# Designing a minibinder around a loop tryptophan

A tryptophan in a loop is the most distinctive residue of this site on the target, a YdhG-like domain-containing protein from Actinomycetota. The starting design, a 63-residue minibinder, meets it with helix 2, helix 4 and its C-terminal tail. All structures here are computed, and every statement about binding rests on a prediction of the interface, not a measurement.

Target sequence: MDCTMTDDPFSAFLTKVRDDAEATVTALDATIRQATELDRAIKWGKLTYAVNGDFHHWICATSVSKTTVTVTFHFGGLLADPDHAFRQGSSAFLRMLDFTTPESIDADLVSRMVTAAVERLDYFTAHWKEISSGAMAPSAP

Starting binder sequence: GPMDRIKEYLKDDPEMLESFKAVLISFDEKDKEKIKRIALSLLKKNNGDLKAFAEDMDKVDFQ

The predicted pose of the binder on its target:
């Protein structure tokens, strides 16, 4: 067992990221937590946010690469994104927002997406299998 | 490849597969291959016990 991490997941995460990402991670954490009350934990190298400790159905998570800070929304594909802000990979559900500086953060956008994700958590949990298999089209958010 | 084998191990837990894909997003391609090999090694070590795999993944240093 490795006990070198602090009890505060945010502080522990900051000890692991490059120095020039710390301000961006900090600003994102403040924005995400102001949108709604969420539990935090480090899961698989990411600062992960969940409702009522349900990290299996996490809301979003912050990760840091060499060049960017990324917030990944677990079921971002179920959220309204009329301005096409999300980056998408091959996943039906995963969506990403990328940032390089605290000034690049669109706090209203991040707050809206976190709030929307929390509001759609029960829908995702109830229907992800049917949507994933094609048996059900997702309802409009 | 290692991703196909990971998908086979995780076929009955697609939410965990999505969480693993989310790990890969923050890495460039060469580092993604390293992470995939670590994950596959942990899946093999745990003989497909996904709870044990997830606990081991929580301990990996993803720097």
């Amino acid at each position: 067992m490795d006990c070198t991490m602090t009890d505060d997941p945010f502080s522990a995460f900051l000890t692991k990221v490059r120095d020039d990402a710390e301000a961006t991670v900090t600003a994102l954490d403040a924005t995400i937590r102001q949108a709604t009350e969420l539990d935090r934990a480090i899961k698989w190298g990411k600062l992960t946010y969940a409702v009522n400790g349900d990290f299996h159905h996490w809301i979003c998570a912050t990760s840091v690469s060499k060049t960017t800070v990324t917030v990944t929304f677990h079921f971002g594909g179920l959220l309204a994104d009329p301005d096409h802000a999300f980056r998408q990979g091959s996943s039906a559900f995963l969506r990403m927002l990328d940032f390089t500086t605290p000034e690049s953060i669109d706090a209203d956008l991040v707050s809206r997406m976190v709030t929307a994700a929390v509001e759609r958590l029960d829908y995702f949990t109830a229907h992800w299998k049917e949507i994933s298999s094609g048996a059900m089209a997702p309802s409009a958010p | 490849g290692p991703m196909d084998r990971i998908k086979e191990y995780l076929k009955d837990d697609p939410e965990m597969l999505e969480s693993f894909k989310a790990v890969l997003i923050s890495f460039d391609e060469k580092d993604k291959e390293k992470i995939k090999r670590i994950a596959l090694s942990l899946l093999k070590k745990n003989n497909g016990d996904l709870k044990a795999f997830a606990e081991d993944m929580d301990k990996v240093d993803f720097q």

That tryptophan is the target's Trp44. Binder helix 2 also reaches the target's His56, Trp58, Leu94 and Trp128. Each variant is made from the baseline, meaning the best design so far, and is compared with it.

## The binder around Trp44

The first variant changes methionine 16 to leucine and isoleucine 25 to lysine, both in helix 2. In the baseline, Met16 rests against the target's Trp44, and Ile25 against the target's Met96. Predicted binding is far weaker, and the baseline stays. The binder can no longer be placed reliably, so there are no new contacts to inspect. Leucine branches where methionine is slender, and lysine brings a charge to a nonpolar contact; either could be responsible.

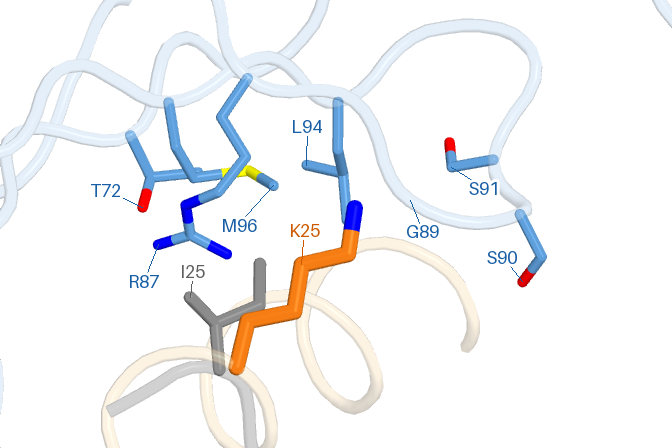
Isoleucine 25 to lysine, overlaid on the earlier pose, with the old side chain gray, the new one orange and target residues including Thr72, Leu94 and Met96 blue. Here and below, any dashes link polar atoms that lie close in one sampled model; a bond that most other predictions lack is treated as absent in the text.

In helix 4, the next mutation is methionine 57 to isoleucine. This methionine also lies against the target's Trp44. The variant ranks far worse and yields no trustworthy complex. Both residues are hydrophobic and similar in size, so shape is the likely issue: isoleucine branches beside the backbone and lacks methionine's flexible reach.

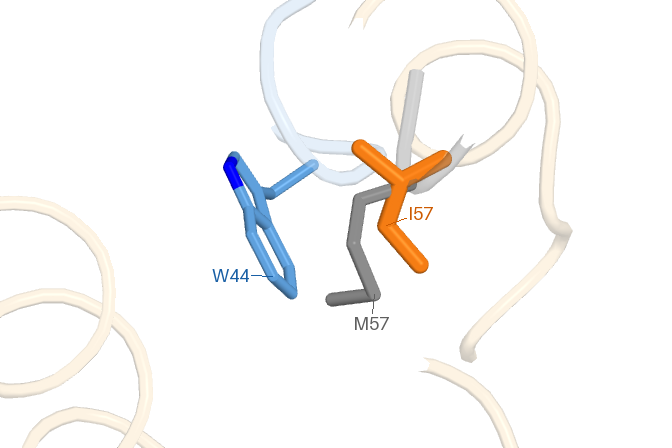
Methionine 57 to isoleucine, beside the target's Trp44.

Aspartate 13 to asparagine comes together with alanine 54 to glutamine. Asp13, in a binder loop, only grazes the target's His56, while Ala54 in helix 4 makes a backbone hydrogen bond to the target's Trp44. The predicted effect is strongly negative, and the binder's placement becomes uncertain. A long glutamine might crowd that close backbone approach, although the lost charge at position 13 could also matter.

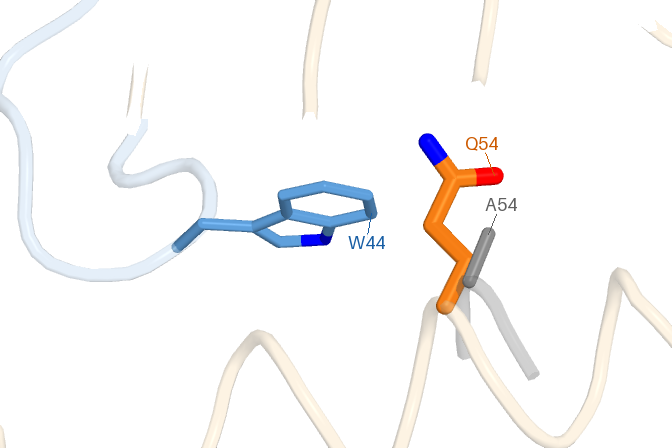
Alanine 54 to glutamine, with the target's Trp44.

Another variant pairs aspartate 13 to glutamate with phenylalanine 53 to leucine. Asp13 has its faint contact with the target's His56, and Phe53 in helix 4 leans on the target's Trp44. This pair underperforms badly in silico, again without a dependable structure. Losing an aromatic partner for the tryptophan is a plausible cause, but the longer acid at position 13 cannot be excluded.

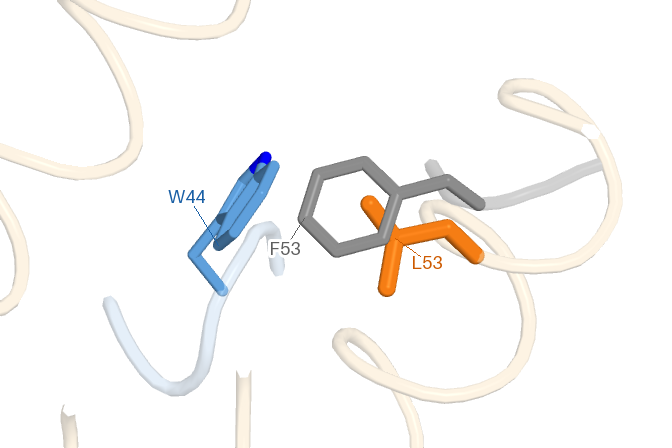
Phenylalanine 53 to leucine, next to the target's Trp44.

In the tail, the mutation is phenylalanine 62 to tyrosine, at a ring that contacts the target's Trp44 and Gly45. Predicted binding is far stronger, and this variant becomes the baseline. Tyr62 keeps both contacts, and elsewhere the binder's Asp28 gains a salt bridge to the target's Lys66. Tyrosine preserves the ring and adds a hydroxyl that may suit a partly exposed position, though the local contacts do not explain so large a gain.

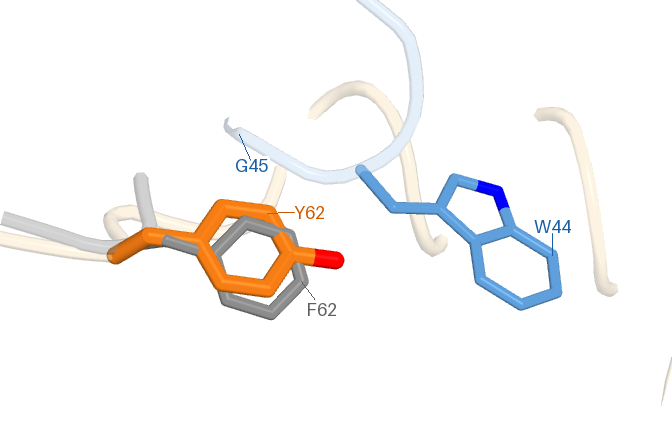
Phenylalanine 62 to tyrosine, with the target's Trp44 and Gly45.

Next come lysine 21 to tyrosine and alanine 54 to serine. Lys21 in helix 2 just brushes the target's Leu94, and Ala54 has its backbone hydrogen bond to the target's Trp44. The variant ranks better, so both mutations are carried forward. Tyr21 lies against the target's Ser91, and Ser54 keeps the backbone bond. The binder's Glu15 gains a backbone hydrogen bond to the target's His74, and its Asp58 recovers the starting design's salt bridge to the target's Lys43, while its Asp28 bridge disappears. The tyrosine may add useful surface while serine stays small enough to fit, but their contributions cannot be separated.

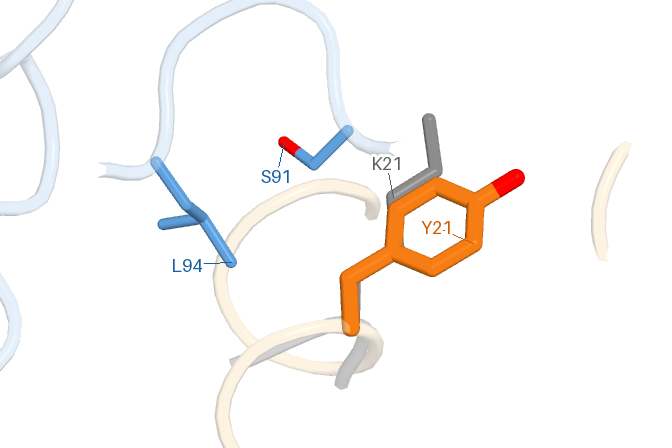
Lysine 21 to tyrosine, near the target's Ser91 and Leu94.

On this baseline, methionine 57 to glutamine revisits the helix 4 contact with the target's Trp44. The predicted effect is strongly negative, with no reliable docking arrangement. Glutamine has roughly methionine's length but ends in a polar amide. Together with the isoleucine result, this suggests that the position needs both flexible reach and nonpolar character.

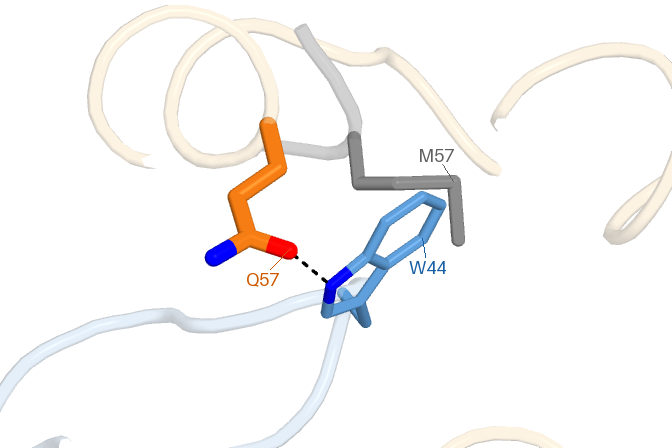
Methionine 57 to glutamine, beside the target's Trp44.

## Helix 2 near Trp44, His56 and Trp128

Methionine 16 to isoleucine and valine 23 to isoleucine alter two binder side chains that touch the target's Trp44. The variant ranks far worse. Both isoleucines still reach the tryptophan, and Ile16 also meets the target's His56, but the backbone bond from the binder's Glu15 to the target's His74 is lost. The altered shapes may nudge helix 2 out of position, so retaining a contact need not mean retaining the fit.

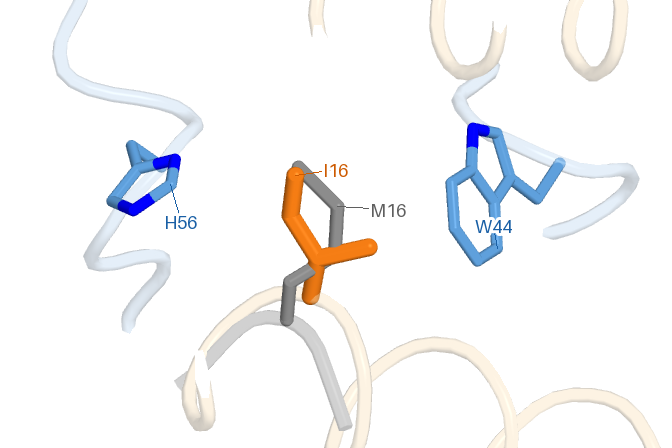
Methionine 16 to isoleucine, with the target's Trp44 and His56.

Methionine 16 to valine changes one of those Trp44 contacts on its own. Predicted binding is weaker. Val16 hardly reaches the target's tryptophan, and the binder's Phe20 loses contact with it. Hydrogen bonds from the binder's Asp13 and Glu15 to the target's His56 and His74, respectively, also disappear. Methionine's long, unbranched chain probably helps seat this end of the helix, which would fit the leucine and isoleucine variants too.

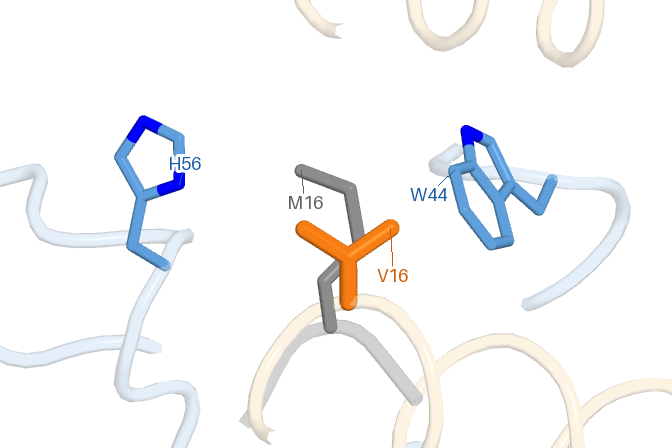
Methionine 16 to valine, near the target's Trp44 and His56.

The next variant changes glutamate 15 to serine and glutamate 18 to alanine. Glu15 spreads across the target's His56, His57, His74, Phe75 and Trp128, hydrogen bonding to His57, Trp128 and, through the backbone, His74. Glu18 bonds to the target's Ser91 and the backbone of its Phe93 and Leu94. Predicted binding is about the same, and the baseline is retained.

Ser15 touches only the target's His56, and Ala18 only its Leu94. Meanwhile the binder's Tyr21 and Ile25 gain contacts with the target's Ser90 and Thr70, and the binder's Asp28 bridge returns. These may compensate, or the glutamates' bonds may barely repay the cost of stripping water from charged groups.

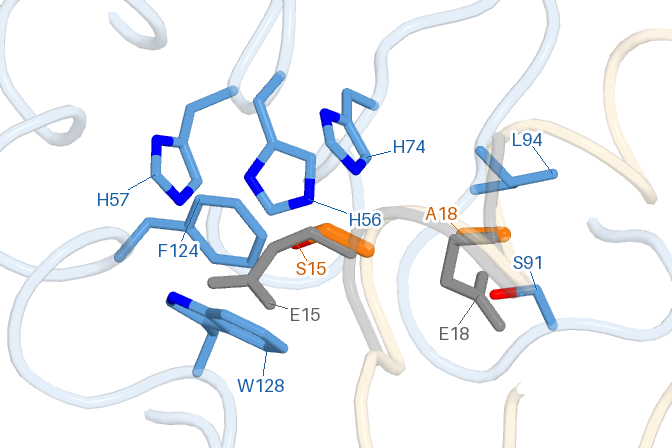
Glutamate 15 to serine and glutamate 18 to alanine, among target residues including His56, His74, Ser91, Leu94 and Trp128.

Proline 14 to glycine is combined with alanine 22 to proline. Pro14 begins helix 2 against the target's Trp128, and Ala22 sits mid-helix against the target's Trp58 and Leu94. The variant underperforms by a wide margin in silico, and its position on the target is unresolved. Proline lacks the amide hydrogen needed within a helix, while glycine loosens the backbone and removes a ring contact, so either could be damaging.

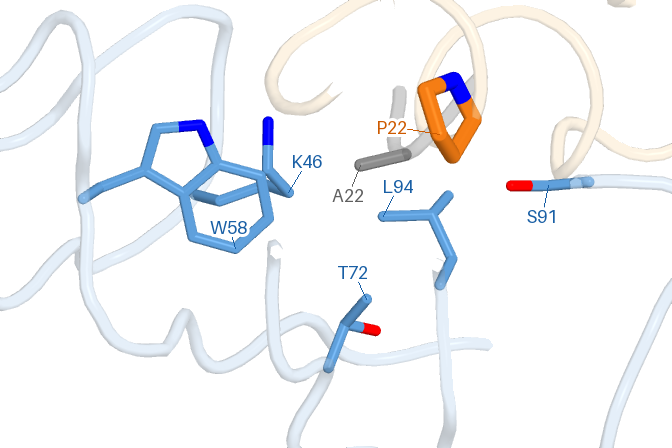
Alanine 22 to proline, overlaid on the earlier pose, with target residues including Lys46, Trp58 and Leu94.

Glutamate 15 to alanine arrives with serine 41 to glycine. Glu15 holds its network around the target's histidines and Trp128, whereas Ser41 in helix 3 has no consistent target contact. The pair outperforms the baseline in silico and replaces it. Ala15 keeps the backbone bond to the target's His74 and the contact with Trp128, and the binder's Ser19 gains a hydrogen bond to that same histidine. Gly41 still makes no steady contact. Alanine avoids burying a charge and favors a helix more than the serine tried earlier, which may explain the gain, but neither mutation is tested alone.

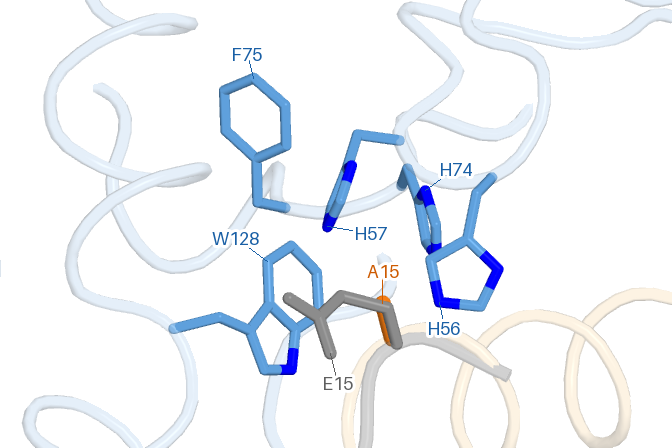
Glutamate 15 to alanine, with the target's His56, His57, His74, Phe75 and Trp128.

## The middle of helix 2, facing Trp58 and Leu94

Alanine 22 to valine and valine 23 to phenylalanine enlarge two neighbors. Ala22 now touches the target's Lys46, Trp58 and Leu94, and Val23 the target's Trp44. Predicted binding is far weaker, and no credible complex emerges. This face of the helix probably lies too close to the target to accept the combined bulk.

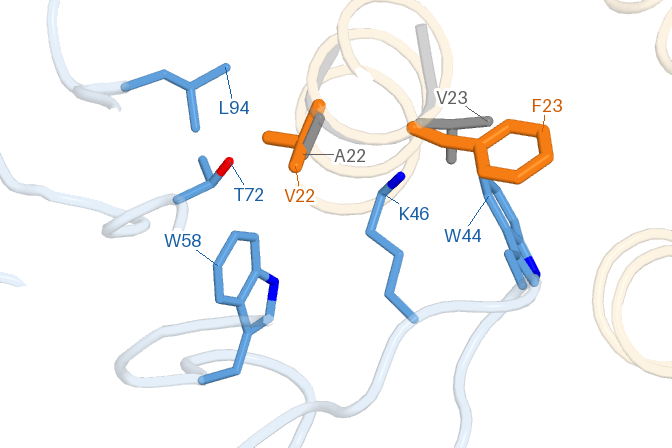
Alanine 22 to valine and valine 23 to phenylalanine, with target residues including Trp44, Lys46, Trp58 and Leu94.

The following variant changes tyrosine 21 to threonine and valine 23 to methionine, at residues that contact the target's Ser91 and Trp44, respectively. It ranks far worse. Thr21 meets the target's Leu94 instead, and Met23 stays on the tryptophan. Despite some new contacts elsewhere, the binder's Asp12 and Pro14 let go of the target's Lys129, and its Glu18 loses the bond to the backbone of the target's Phe93. A longer residue at 23 may shift the helix, though removing the tyrosine ring could contribute.

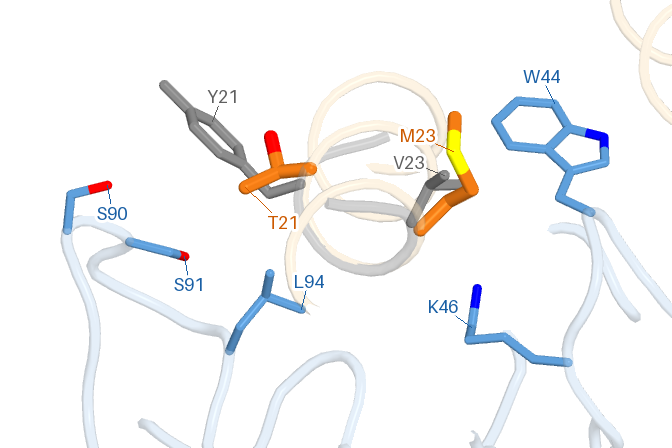
Valine 23 to methionine and tyrosine 21 to threonine, near target residues including Trp44, Ser91 and Leu94.

Glutamate 18 to isoleucine and serine 19 to leucine make two polar positions hydrophobic. Glu18 bonds to the target loop carrying Ser91, Phe93 and Leu94, while Ser19 touches the target's Trp44 and bonds to its Trp58 and His74. The predicted effect is strongly negative. Ile18 lies against the target's Phe93 and Leu94, and Leu19 against its Trp44 and Trp58, but neither side chain can hydrogen bond. The binder's Ser26 gains a bond to the target's Ser63, while binder residues 12 to 14 lose contacts with the target's His56 and Lys129. Since an earlier variant tolerates losing Glu18, suspicion falls on Leu19, although isoleucine at 18 may carry its own cost.

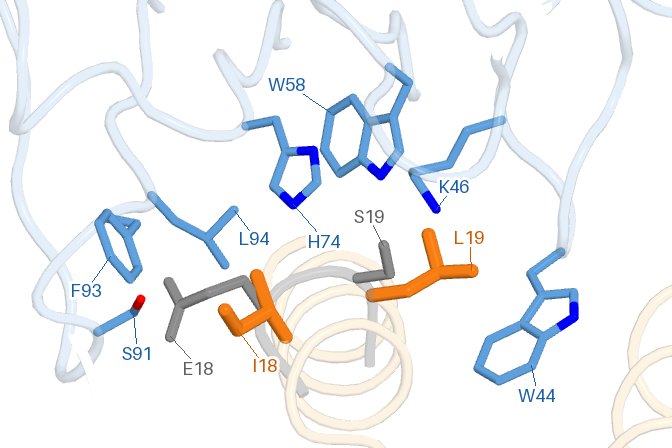
Glutamate 18 to isoleucine and serine 19 to leucine, among target residues including Trp44, Trp58, His74, Phe93 and Leu94.

Alanine 22 to isoleucine is a single mutation at the methyl group facing the target's Lys46, Trp58 and Leu94. In silico, it underperforms heavily. Ile22 keeps the first two contacts but trades Leu94 for the target's Thr72, and the binder's Ser19 loses its bond to the target's His74. The larger side chain probably wedges the helix away, a reading consistent with the valine and proline variants here.

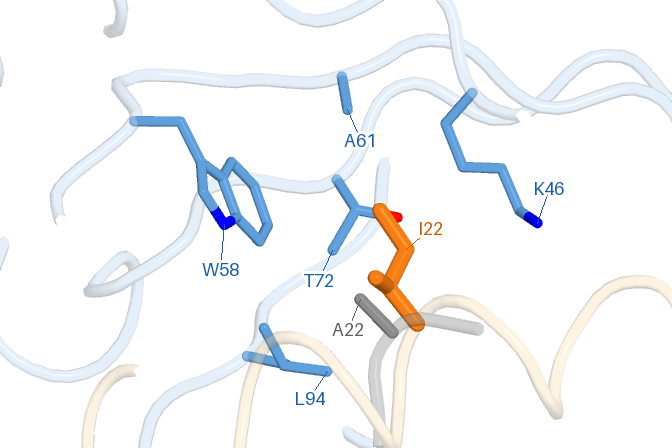
Alanine 22 to isoleucine, with the target's Lys46, Trp58, Ala61, Thr72 and Leu94.

## The tail beside Trp44 and Gly45

Tyrosine 62 to valine replaces the binder ring that lies over the target's Trp44 and Gly45. The variant ranks worse. Val62 retains the glycine contact but no longer reaches the tryptophan, which suggests that a large ring is useful for spanning both.

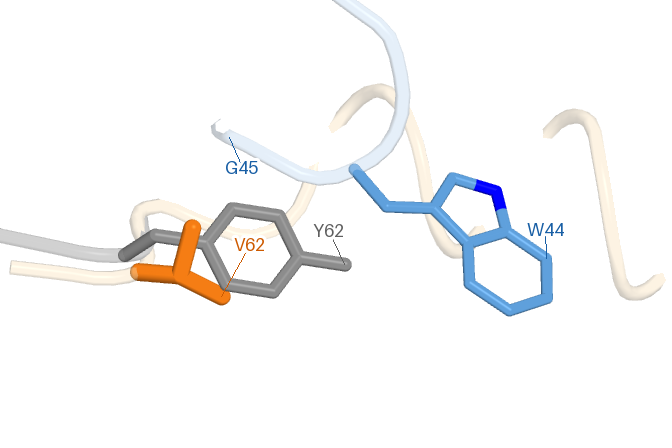
Tyrosine 62 to valine, beside the target's Trp44 and Gly45.

## The whole interface

The best design carries glutamate 15 to alanine, lysine 21 to tyrosine, serine 41 to glycine, alanine 54 to serine and phenylalanine 62 to tyrosine. It ranks far better than the start, and its interface is predicted with confidence.

Final binder sequence: GPMDRIKEYLKDDPAMLESFYAVLISFDEKDKEKIKRIALGLLKKNNGDLKAFSEDMDKVDYQ

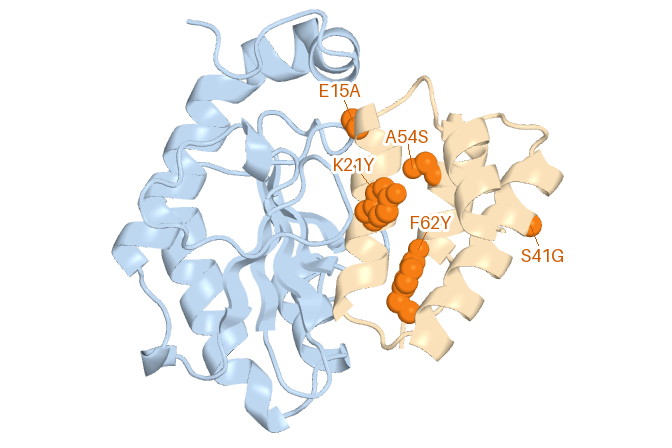
The final complex, with the target pale blue, the binder pale orange and side chains that differ from the start as orange spheres.

The predictions favor a binder that surrounds the target's Trp44 with closely fitted nonpolar side chains: Met16, Phe20, Val23, Phe53 and Met57. The clearest preferences are for flexible methionines at 16 and 57, joined by tyrosine at 62. A small residue at binder position 54 accompanies the backbone bond to the tryptophan, and the binder's Asp58 pairs with the target's Lys43.

Along helix 2, the predictions favor small residues where the target is close: alanine at 22 and, on evidence from paired mutations, alanine at 15 and a hydrogen-bonding serine at 19. The binder's Pro14 meets the target's Trp128, and its Tyr21 meets the target's Ser91, while its Glu18 appears more dispensable than its bonds suggest. The changes to avoid, as modelled, are branched replacements for either methionine, a polar residue at 57, extra bulk at 22 and probably at 19 and 23, proline in mid-helix, and loss of the ring at 62.